Engineer: The residue that stands out at this site is an arginine in a target loop, beside a greasy helical surface. The target is a sensor histidine kinase from Alphaproteobacteria, possibly one domain of it, and the binder is a 63-residue minibinder of three helices. These are the two starting sequences.
Target sequence: MEELRTLALSNAGQLELIYSPVDLADAVGAAVTGLEAELTAAGITLTRALGQAKTRADQMRIRQACVAVLENCLRYAPQSHVHVETRTEGDDVVFRCSDTGPGLVPENQARAFDRFWRADESRARSSGGSGLGLPIVRAIARAHGGDARIVPQETPGLTLEIRLPQHPAAVGKTGD
Starting binder: SSEIFKRLKRLARRAAEAGVSLEEFKELMDKLLDTVPPELEDDYIIIVYDIIFLFEKFLKEQQ

This is the structural model for those sequences.
Amino acid sequence: MEELRTLALSNAGQLELIYSPVDLADAVGAAVTGLEAELTAAGITLTRALGQAKTRADQMRIRQACVAVLENCLRYAPQSHVHVETRTEGDDVVFRCSDTGPGLVPENQARAFDRFWRADESRARSSGGSGLGLPIVRAIARAHGGDARIVPQETPGLTLEIRLPQHPAAVGKTGD
Amino acid sequence: SSEIFKRLKRLARRAAEAGVSLEEFKELMDKLLDTVPPELEDDYIIIVYDIIFLFEKFLKEQQ
Repeated sequence: MEELRTLALSNAGQLELIYSPVDLADAVGAAVTGLEAELTAAGITLTRALGQAKTRADQMRIRQACVAVLENCLRYAPQSHVHVETRTEGDDVVFRCSDTGPGLVPENQARAFDRFWRADESRARSSGGSGLGLPIVRAIARAHGGDARIVPQETPGLTLEIRLPQHPAAVGKTGD
Repeated sequence: SSEIFKRLKRLARRAAEAGVSLEEFKELMDKLLDTVPPELEDDYIIIVYDIIFLFEKFLKEQQ
């Protein structure tokens, strides 16, 4: 472990993204289609408002983030309603996923993006999964110059948002 | 792929061959992430996510 730590400290910028034209509407739509059987089996009803949300991003990583968001719903919001939305907002593109499940109390919202969230064993088990679901979403968003967050809401449930710049500064390679 | 990705992939393969469980391997990856500087954490979370996926594949290859 210490040798891997030393290697990590000596190697800045190990991740390389391959940028290409990506529309979040297409990425979210594909993720929904790919998880349709699982969503149905979990008793989830789904609505969508997938407006045009074009950016330049790593298509594989964006797909990964969209799937991770929906898997969060499968795990924590079965038997609920999920709404997915994409749109352009000024200089940003946005994906929001809202569920009507149990949501998170405020202190857990602040920790929801902690990797391998290590609450006591019972809470970790009730949260389920690898502990990397929401952290991977935020990591991918930030690697693209954006962010992921929980959007405050007055109704029960949880709203996750990925926000990316419409025109990111050029980093990494292009896939064009 | 990066040098760290290649080394972590080899570690994952050896761990699977040695009978390390998925849960144990995730704990190992969490400890690695604890040692990474904050400015690199997001990059390494993405790398570790890929590595855990590969580890699951390597476990299946032990059949």
What does the starting model do with that arginine?

Analyst: It surrounds it with acid. Target Arg115 forms salt bridges with binder Asp30 and Asp34 on helix 2 and Glu41 on helix 3, and the two aspartates also reach target Arg118. Further along helix 3, binder Ile45 and Ile46 sit against target Ile136 and Ala139, Tyr49 covers target Gln64, Leu132 and Ile136, and Asp50 pairs with target Arg61. Nothing here is measured: the structures are modelled, and every effect comes from comparing how a structure prediction model scores the interfaces. This starting design is the first parent.

Engineer: The first round changes three helix 3 residues: Leu40Phe, Ile45Val and Ile52Leu. Leu40 lies over target Ala12, and Ile52 only grazes target Leu132. What happens?

Analyst: The computed binding is essentially unchanged, so the parent stays. Phe40 keeps Ala12 and adds target Gly13, while Leu52 settles properly against Leu132. Val45 lets go of target Arg115 but holds Ile136 and Ala139. Swapping one greasy side chain for another probably preserves the character of this surface.

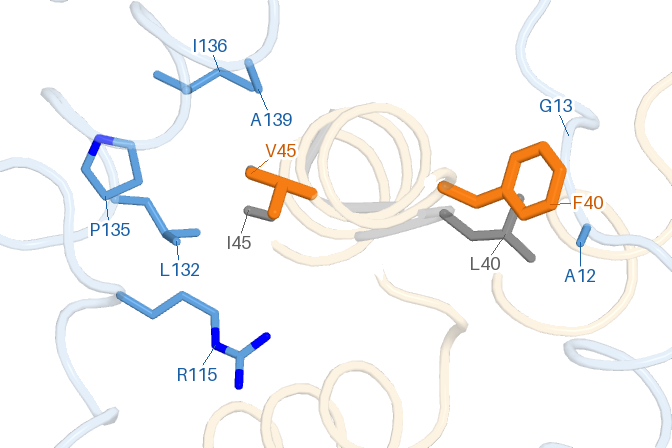
Close-up of Ile45Val and Leu40Phe, with old side chains gray, new ones orange, and target Ala12, Gly13, Arg115, Leu132, Pro135, Ile136 and Ala139 in blue. Each close-up shows one of several predicted models, with close polar atoms joined by dashes; the text counts only contacts that most of the models share.

Engineer: Next, against the same parent, come Asp30Trp, Glu41Asp and Ile47His. The first two touch the acid cluster, and Ile47 is a helix 3 residue just brushing target Gln14. How does this round do?

Analyst: It scores far below the parent, which is kept. The model no longer places the binder with confidence, so no new contacts can be read. Before the change, Asp30 pairs with target Arg115 and Arg118. Tryptophan has no charge to offer them, which may be part of the problem, but the three changes can't be separated.

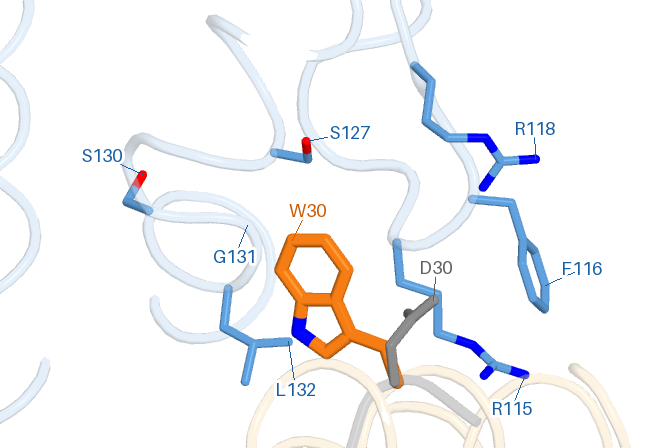
Close-up of Asp30Trp, with target Arg115, Phe116, Arg118, Ser127, Ser130, Gly131 and Leu132.

Engineer: The following round has Leu33Met on helix 2, plus Asp42Asn and Asp50Asn on helix 3. Can amides stand in for those acids?

Analyst: Not in this combination: the round is predicted to weaken binding, and the parent stays. Asn42 hydrogen-bonds through its side chain to the backbone of target Ala139 but loses its contact with target Arg142. Asn50 gives up the salt bridge to target Arg61 for a hydrogen bond to Gln64. Met33 keeps Arg115 and adds target Trp117. A likely cost is charge, since a neutral amide can't form a salt bridge with arginine.

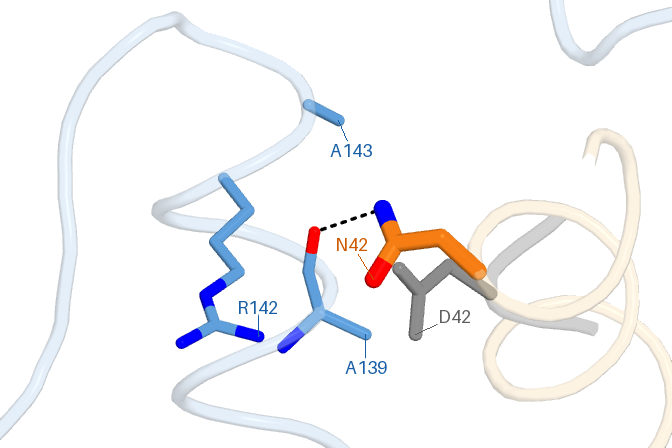
Close-up of Asp42Asn, with target Ala139, Arg142 and Ala143.

Engineer: Now Arg7Leu on helix 1, Val36Leu in the loop before helix 3, and Tyr49Met on helix 3. In the parent, binder Arg7 lies against target Leu7, and Val36 only grazes target Ala8. What is the effect?

Analyst: This one is expected to be a weaker binder, so the parent is unchanged. Binder Leu7 gains target Leu4 beside target Leu7, and Leu36 makes only light contact with target Arg5, Ala8 and Leu9. Met49 keeps Leu132 and Ile136 but loses Gln64. Methionine lacks tyrosine's aromatic ring and hydroxyl, which may matter beside that polar glutamine. Some new contacts appear elsewhere, including a hydrogen bond from the Tyr44 side chain to the backbone of target Ala8, without rescuing the score.

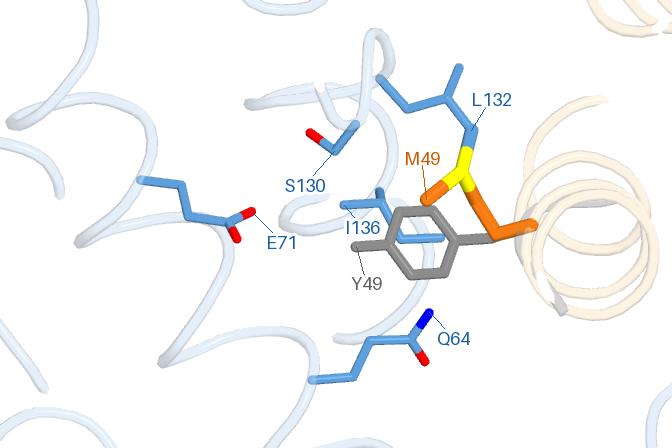
Close-up of Tyr49Met, with target Gln64, Glu71, Ser130, Leu132 and Ile136.

Engineer: The next three are Lys26Pro at the helix 2 residue facing target Ser130, Glu41Pro in the acid cluster, and Tyr49Thr. Where does that leave the design?

Analyst: Below the parent, which carries on. The whole binder shifts in the model. Pro26 has only a faint contact with Ser130, Pro41 swaps the Arg115 salt bridge for contact with target Gly13, and Thr49 retains only Ile136. Asp42 picks up salt bridges to target Arg138 and Arg142, yet that doesn't make up the difference. Threonine is much smaller than tyrosine, so lost coverage is a plausible contributor.

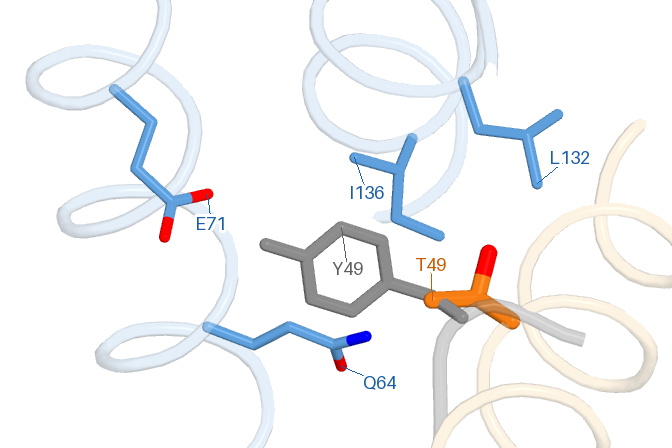
Close-up of Tyr49Thr, with target Gln64, Glu71, Leu132 and Ile136.

Engineer: Then a gentler-looking set: Leu32Met on helix 2, where leucine meets target Leu4, with Glu41Asp and Tyr44Phe on helix 3. Does similarity protect it?

Analyst: No, computed binding goes down and the parent remains. Met32 still touches Leu4, and Asp41 still forms the salt bridge to Arg115. Phe44 keeps target Ala8 but drops Gln14, perhaps because it lacks tyrosine's polar hydroxyl. Otherwise the contacts are almost intact, and they don't really account for the drop.

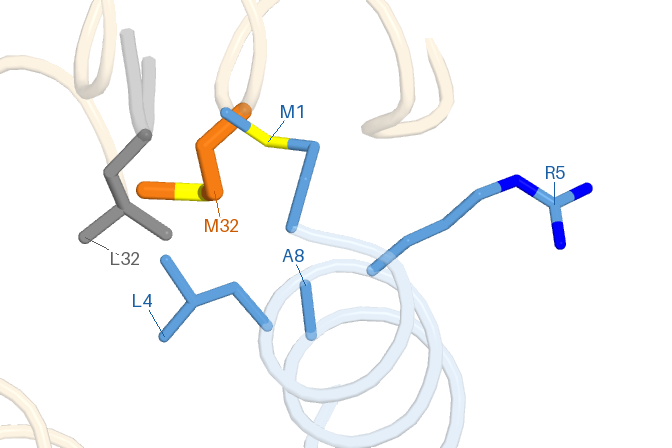
Close-up of Leu32Met, with target Met1, Leu4, Arg5 and Ala8.

Engineer: The next round combines Arg7His, Met29Lys and Leu40Asn. Met29 is a helix 2 residue with no lasting target contact. Does giving it a polar partner help?

Analyst: It gets one, but the round as a whole is predicted to destabilize the complex, and the parent holds. Lys29 hydrogen-bonds to target Ser130, Asn40 touches Ala12 and Gly13, and His7 is left with a weak contact to target Leu7. Meanwhile the binder shifts: Asp30 and Asp34 lose their salt bridges to Arg115, and Tyr49 loses Gln64. Losing two opposite-charge pairs probably outweighs the new hydrogen bond.

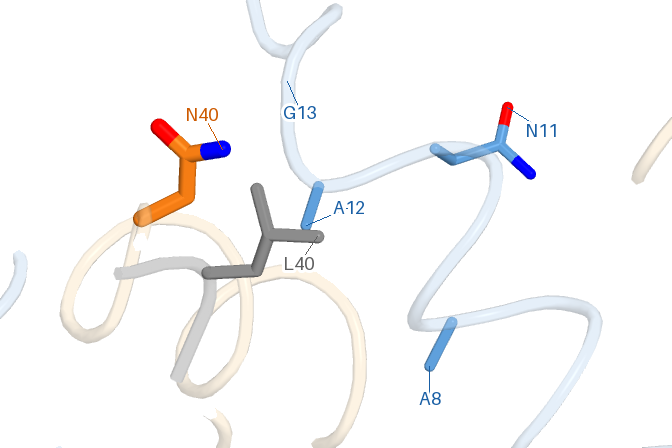
Close-up of Leu40Asn, with target Ala8, Asn11, Ala12 and Gly13.

Engineer: Now Asp34Glu, Thr35Tyr and Tyr49Met. Thr35 ends helix 2 against target Arg5, and Glu34 keeps the negative charge. Is the charge enough?

Analyst: The design scores below the parent, so nothing is carried forward. Glu34 ends up against target Phe116 instead of pairing with Arg115 and Arg118. Tyr35 still meets Arg5, and Met49 again loses Gln64 while keeping Leu132 and Ile136. Glutamate is longer than aspartate, so the same charge may not settle in the same place.

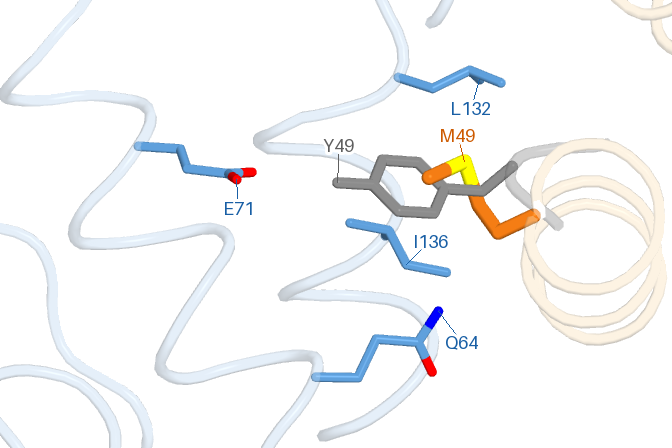
Close-up of Tyr49Met, with target Gln64, Glu71, Leu132 and Ile136.

Engineer: The acid cluster again: Asp30Glu and Asp34Trp, together with Tyr44Ile on helix 3. What does the model say?

Analyst: A weaker binder is expected, and the parent stands. Glu30 pairs with Arg118 but no longer with Arg115, while Trp34 gives up both salt bridges to lie against Phe116. Ile44 exchanges Gln14 for Ala12 and keeps Ala8. Several greasy contacts are gained near the target's first helix, so the thinner charge pairing around Arg115 is the more plausible cost.

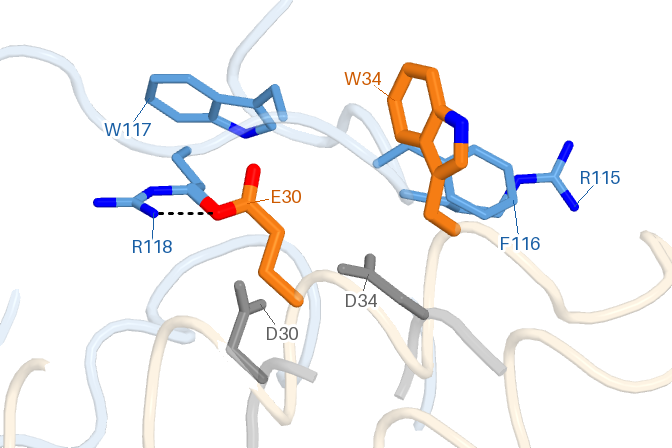
Close-up of Asp30Glu and Asp34Trp, with target Arg115, Phe116, Trp117 and Arg118.

Engineer: Next are Leu32Ala, Thr35Tyr and Asp42Val. Asp42 touches both Ala139 and Arg142, so valine offers bulk without charge. How does it fare?

Analyst: The score falls below the parent's, and the parent is retained. Val42 actually reaches more of the target, adding Ala143 to Ala139 and Arg142. Tyr35 holds Arg5, and Ala32 still meets Leu4, though Tyr49 loses Gln64. Alanine is smaller than leucine and may cover Leu4 less fully, but no single change can be blamed.

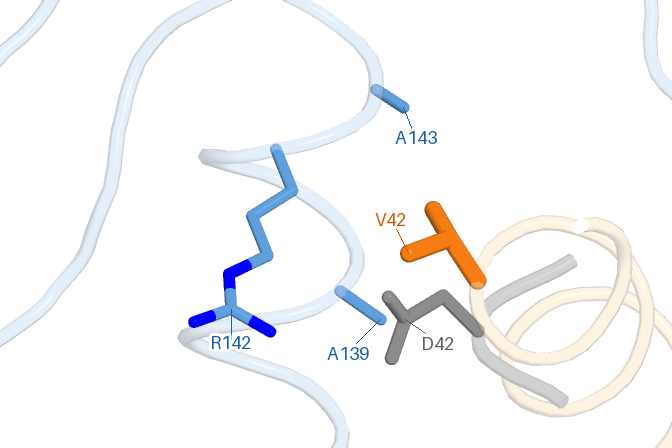
Close-up of Asp42Val, with target Ala139, Arg142 and Ala143.

Engineer: Then Arg7Gln, Leu33Glu and Ile45Pro. Leu33 already lies along Arg115, so glutamate would add another acid there, and Ile45 is in the middle of helix 3. What results?

Analyst: Predicted binding drops sharply, with no reliable placement of the binder, and the parent is kept. The original Ile45 touches Arg115, Ile136 and Ala139, but its replacement's contacts can't be read. Proline is poorly suited to the middle of a helix, so it is a reasonable suspect, though not an isolated one.

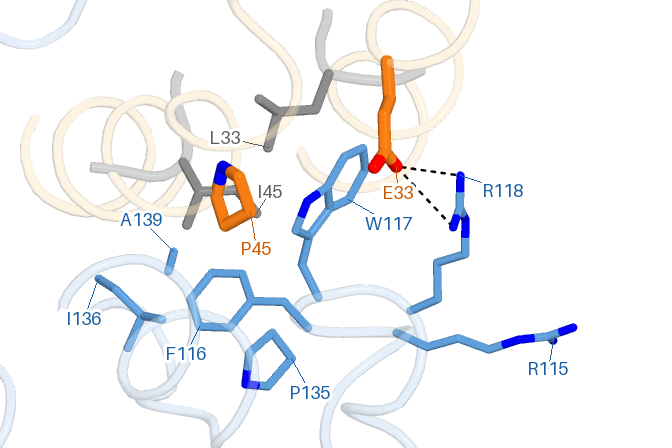
Close-up of Ile45Pro and Leu33Glu, with target Arg115, Phe116, Trp117, Arg118, Pro135, Ile136 and Ala139.

Engineer: Three acids change at once in the next round: Asp30Trp, Asp42Trp and Asp50Val. Each sits near at least one target arginine. What follows?

Analyst: A severe loss: the round falls far below the parent, which remains in place. Again the model gives no dependable pose. What disappears from the parent is the pairing of Asp30 with Arg115 and Arg118, that of Asp50 with Arg61, and Asp42's contact with Ala139 and Arg142. Removing three negative charges from an arginine-rich surface is a likely reason.

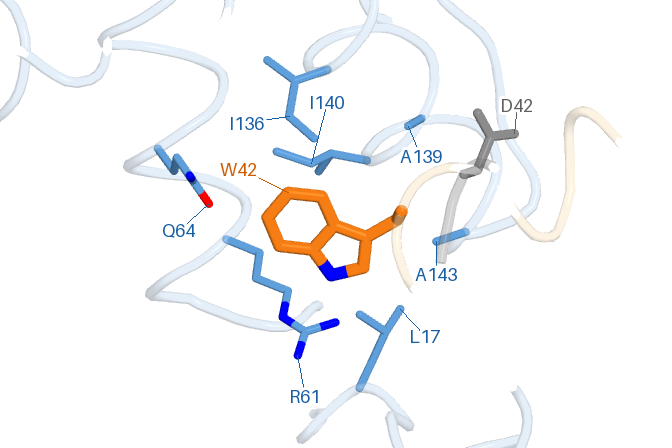
Close-up of Asp42Trp, with target Leu17, Arg61, Gln64, Ile136, Ala139, Ile140 and Ala143.

Engineer: Now Lys26Gln, Leu32Phe and Tyr49His. That tries a neutral polar residue at Ser130, a larger greasy one at Leu4, and a polar aromatic at Gln64. Any movement?

Analyst: Practically none; it ranks level with the parent, and the parent is not replaced. The Gln26 side chain hydrogen-bonds to the backbone of Ser130, Phe32 adds Ala8 to Leu4, and His49 hydrogen-bonds to Gln64 while keeping Leu132 and Ile136. Asp42 loses Arg142. The ring and polarity of histidine may let it replace much of what tyrosine does.

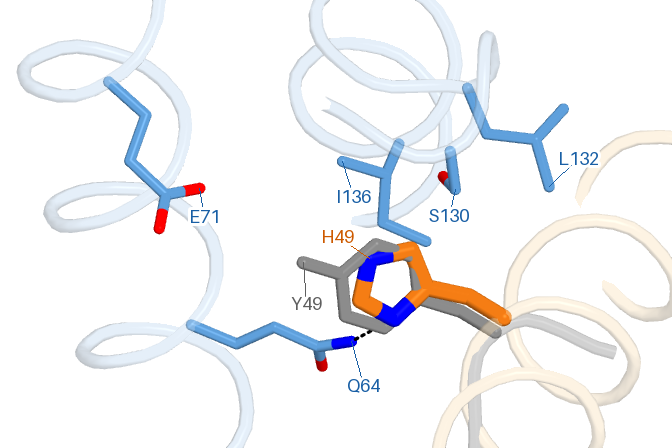
Close-up of Tyr49His, with target Gln64, Glu71, Ser130, Leu132 and Ile136.

Engineer: Lys26Gln returns, this time with Ile4Val on helix 1, which faces target Leu7, and Phe53His on helix 3, which has no steady target contact. Does the new company matter?

Analyst: This version is predicted to strengthen binding, and it becomes the new parent, carrying Val4, Gln26 and His53. Val4 keeps target Leu7 and gains Gly13. Gln26 again hydrogen-bonds to the backbone of Ser130, a polar match that may help. His53 still has no steady partner, so its share is unclear, and the gain belongs to the set.

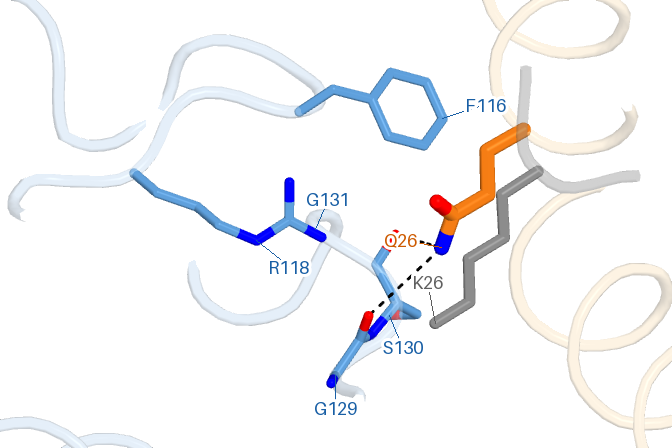
Close-up of Lys26Gln, with target Phe116, Arg118, Gly129, Ser130 and Gly131.

Engineer: From that new parent, the changes are Leu32Ile, Glu41Arg and Tyr49Phe. What does a positive charge do in the acid cluster?

Analyst: The round is predicted to destabilize the complex, and the new parent stays. Arg41 replaces a salt bridge with a like charge close to Arg115, and that repulsion is the likeliest cost. Ile32 still meets Leu4. Phe49 touches Gln64, Leu132 and Ile136, although Asp50 loses its hydrogen bond to Gln64.

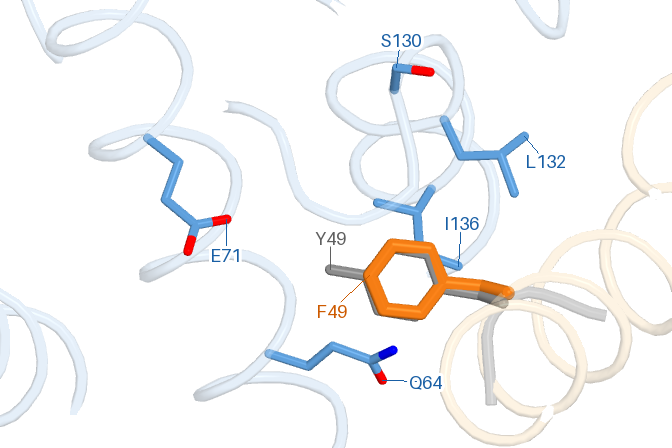
Close-up of Tyr49Phe, with target Gln64, Glu71, Ser130, Leu132 and Ile136.

Engineer: Next come Ser2Met near the start of the chain, Asp30Ile, and Val48Trp on helix 3. Ser2 and Val48 make only light contact, with Gln14 and Leu132. Is there room for more bulk?

Analyst: Seemingly not here: computed binding goes down by a wide margin, and the parent is unchanged. Neither Met2 nor Trp48 finds a steady partner. Ile30 rests against Phe116 but can't replace the salt bridge to Arg115. That lost charge pair may weigh heavily, though the round doesn't isolate it.

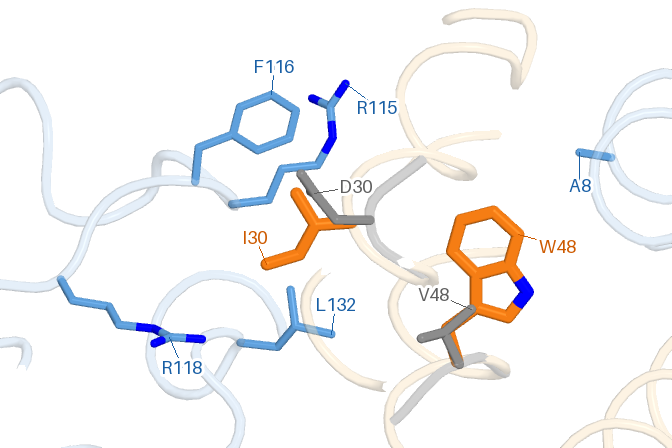
Close-up of Asp30Ile and Val48Trp, with target Ala8, Arg115, Phe116, Arg118 and Leu132.

Engineer: Three neighbours on helix 3 now change: Asp43Asn, Ile45Leu and Ile46Val. Asp43 hydrogen-bonds to the backbone of target Leu15, and the isoleucines line the greasy groove. How sensitive is this stretch?

Analyst: Very, on this evidence: the trio scores far below the parent, which stays. Leu45 abandons Pro135, Ile136 and Ala139 for Arg115. Val46 keeps Leu15, Arg61 and Ile136 but loses Ala139 and Ile140, as might be expected from a smaller side chain. Asn43 stays beside Leu15 without the hydrogen bond, and Gln26 loses its bond to Ser130.

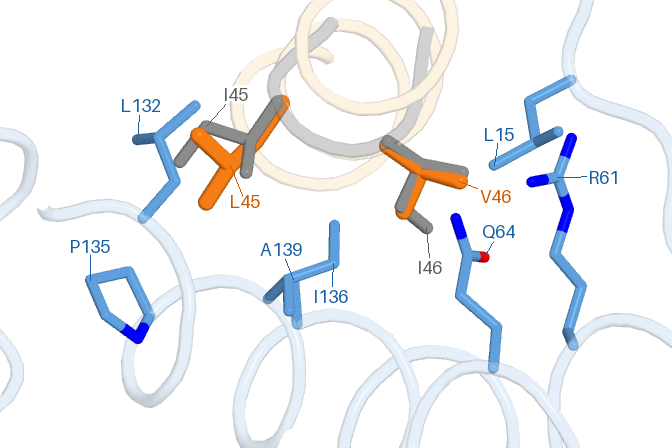
Close-up of Ile46Val and Ile45Leu, with target Leu15, Arg61, Gln64, Leu132, Pro135, Ile136 and Ala139.

Engineer: And Thr35Gln, Asp43Ser and Glu56Met? Glu56 is far along helix 3, just grazing target Gly128.

Analyst: This set scores above the parent and replaces it. Gln35 still lies against Arg5. Ser43 keeps Leu15 but not the hydrogen bond to its backbone, so losing that bond need not be ruinous. Met56 has light contact with Gly128 and Gly129, and Val4 gains Ala12. These contacts are too modest to explain the improvement.

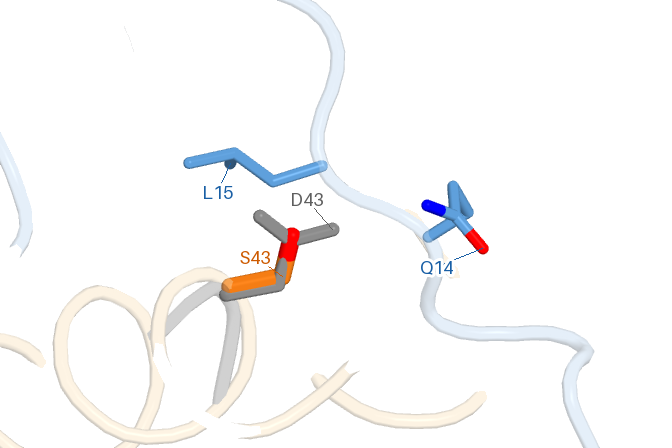
Close-up of Asp43Ser, with target Gln14 and Leu15.

Engineer: So which design stands as the overall best?

Analyst: That last one. It carries Ile4Val, Lys26Gln, Thr35Gln, Asp43Ser, Phe53His and Glu56Met, and its predicted binding is far stronger than the starting design's.
Best design: SSEVFKRLKRLARRAAEAGVSLEEFQELMDKLLDQVPPELEDSYIIIVYDIIHLFMKFLKEQQ

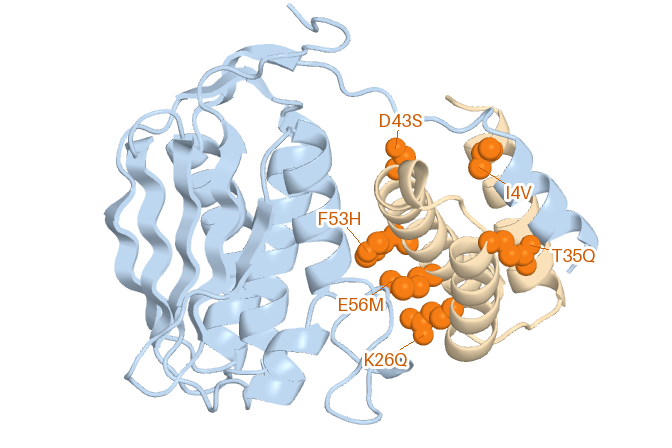
The whole final complex, with the target pale blue, the binder pale orange, and the side chains that differ from the start shown as orange spheres.

Engineer: What does this target want from a binder?

Analyst: The predictions favor acids around Arg115: Asp30, Asp34 and Glu41. Every round that replaces one of them scores lower, even with another acid, so position seems to matter as well as charge. Asp50, facing Arg61, looks similar. Asp42 also seems worth keeping, though its role is less clear. All of these come from combined changes, so the lessons are tentative.

The greasy core is Ile45 and Ile46 against Ile136 and Ala139. Valine is tolerated at 45 in one level round, while leucine and proline there appear in steep losses. At 49, an aromatic side chain with a polar group looks safest: histidine holds level, whereas methionine and threonine appear only in weaker rounds. Phenylalanine does too, but alongside Arg41. Position 32 wants a greasy residue facing Leu4, and phenylalanine is tolerated.

Toward the edges, the best design has Val4 near Leu7, Ala12 and Gly13, Gln26 at Ser130, Gln35 at Arg5 and a small Ser43 at Leu15. What the predictions advise against is a positive charge facing Arg115, proline within helix 3, and tryptophan in place of the acids.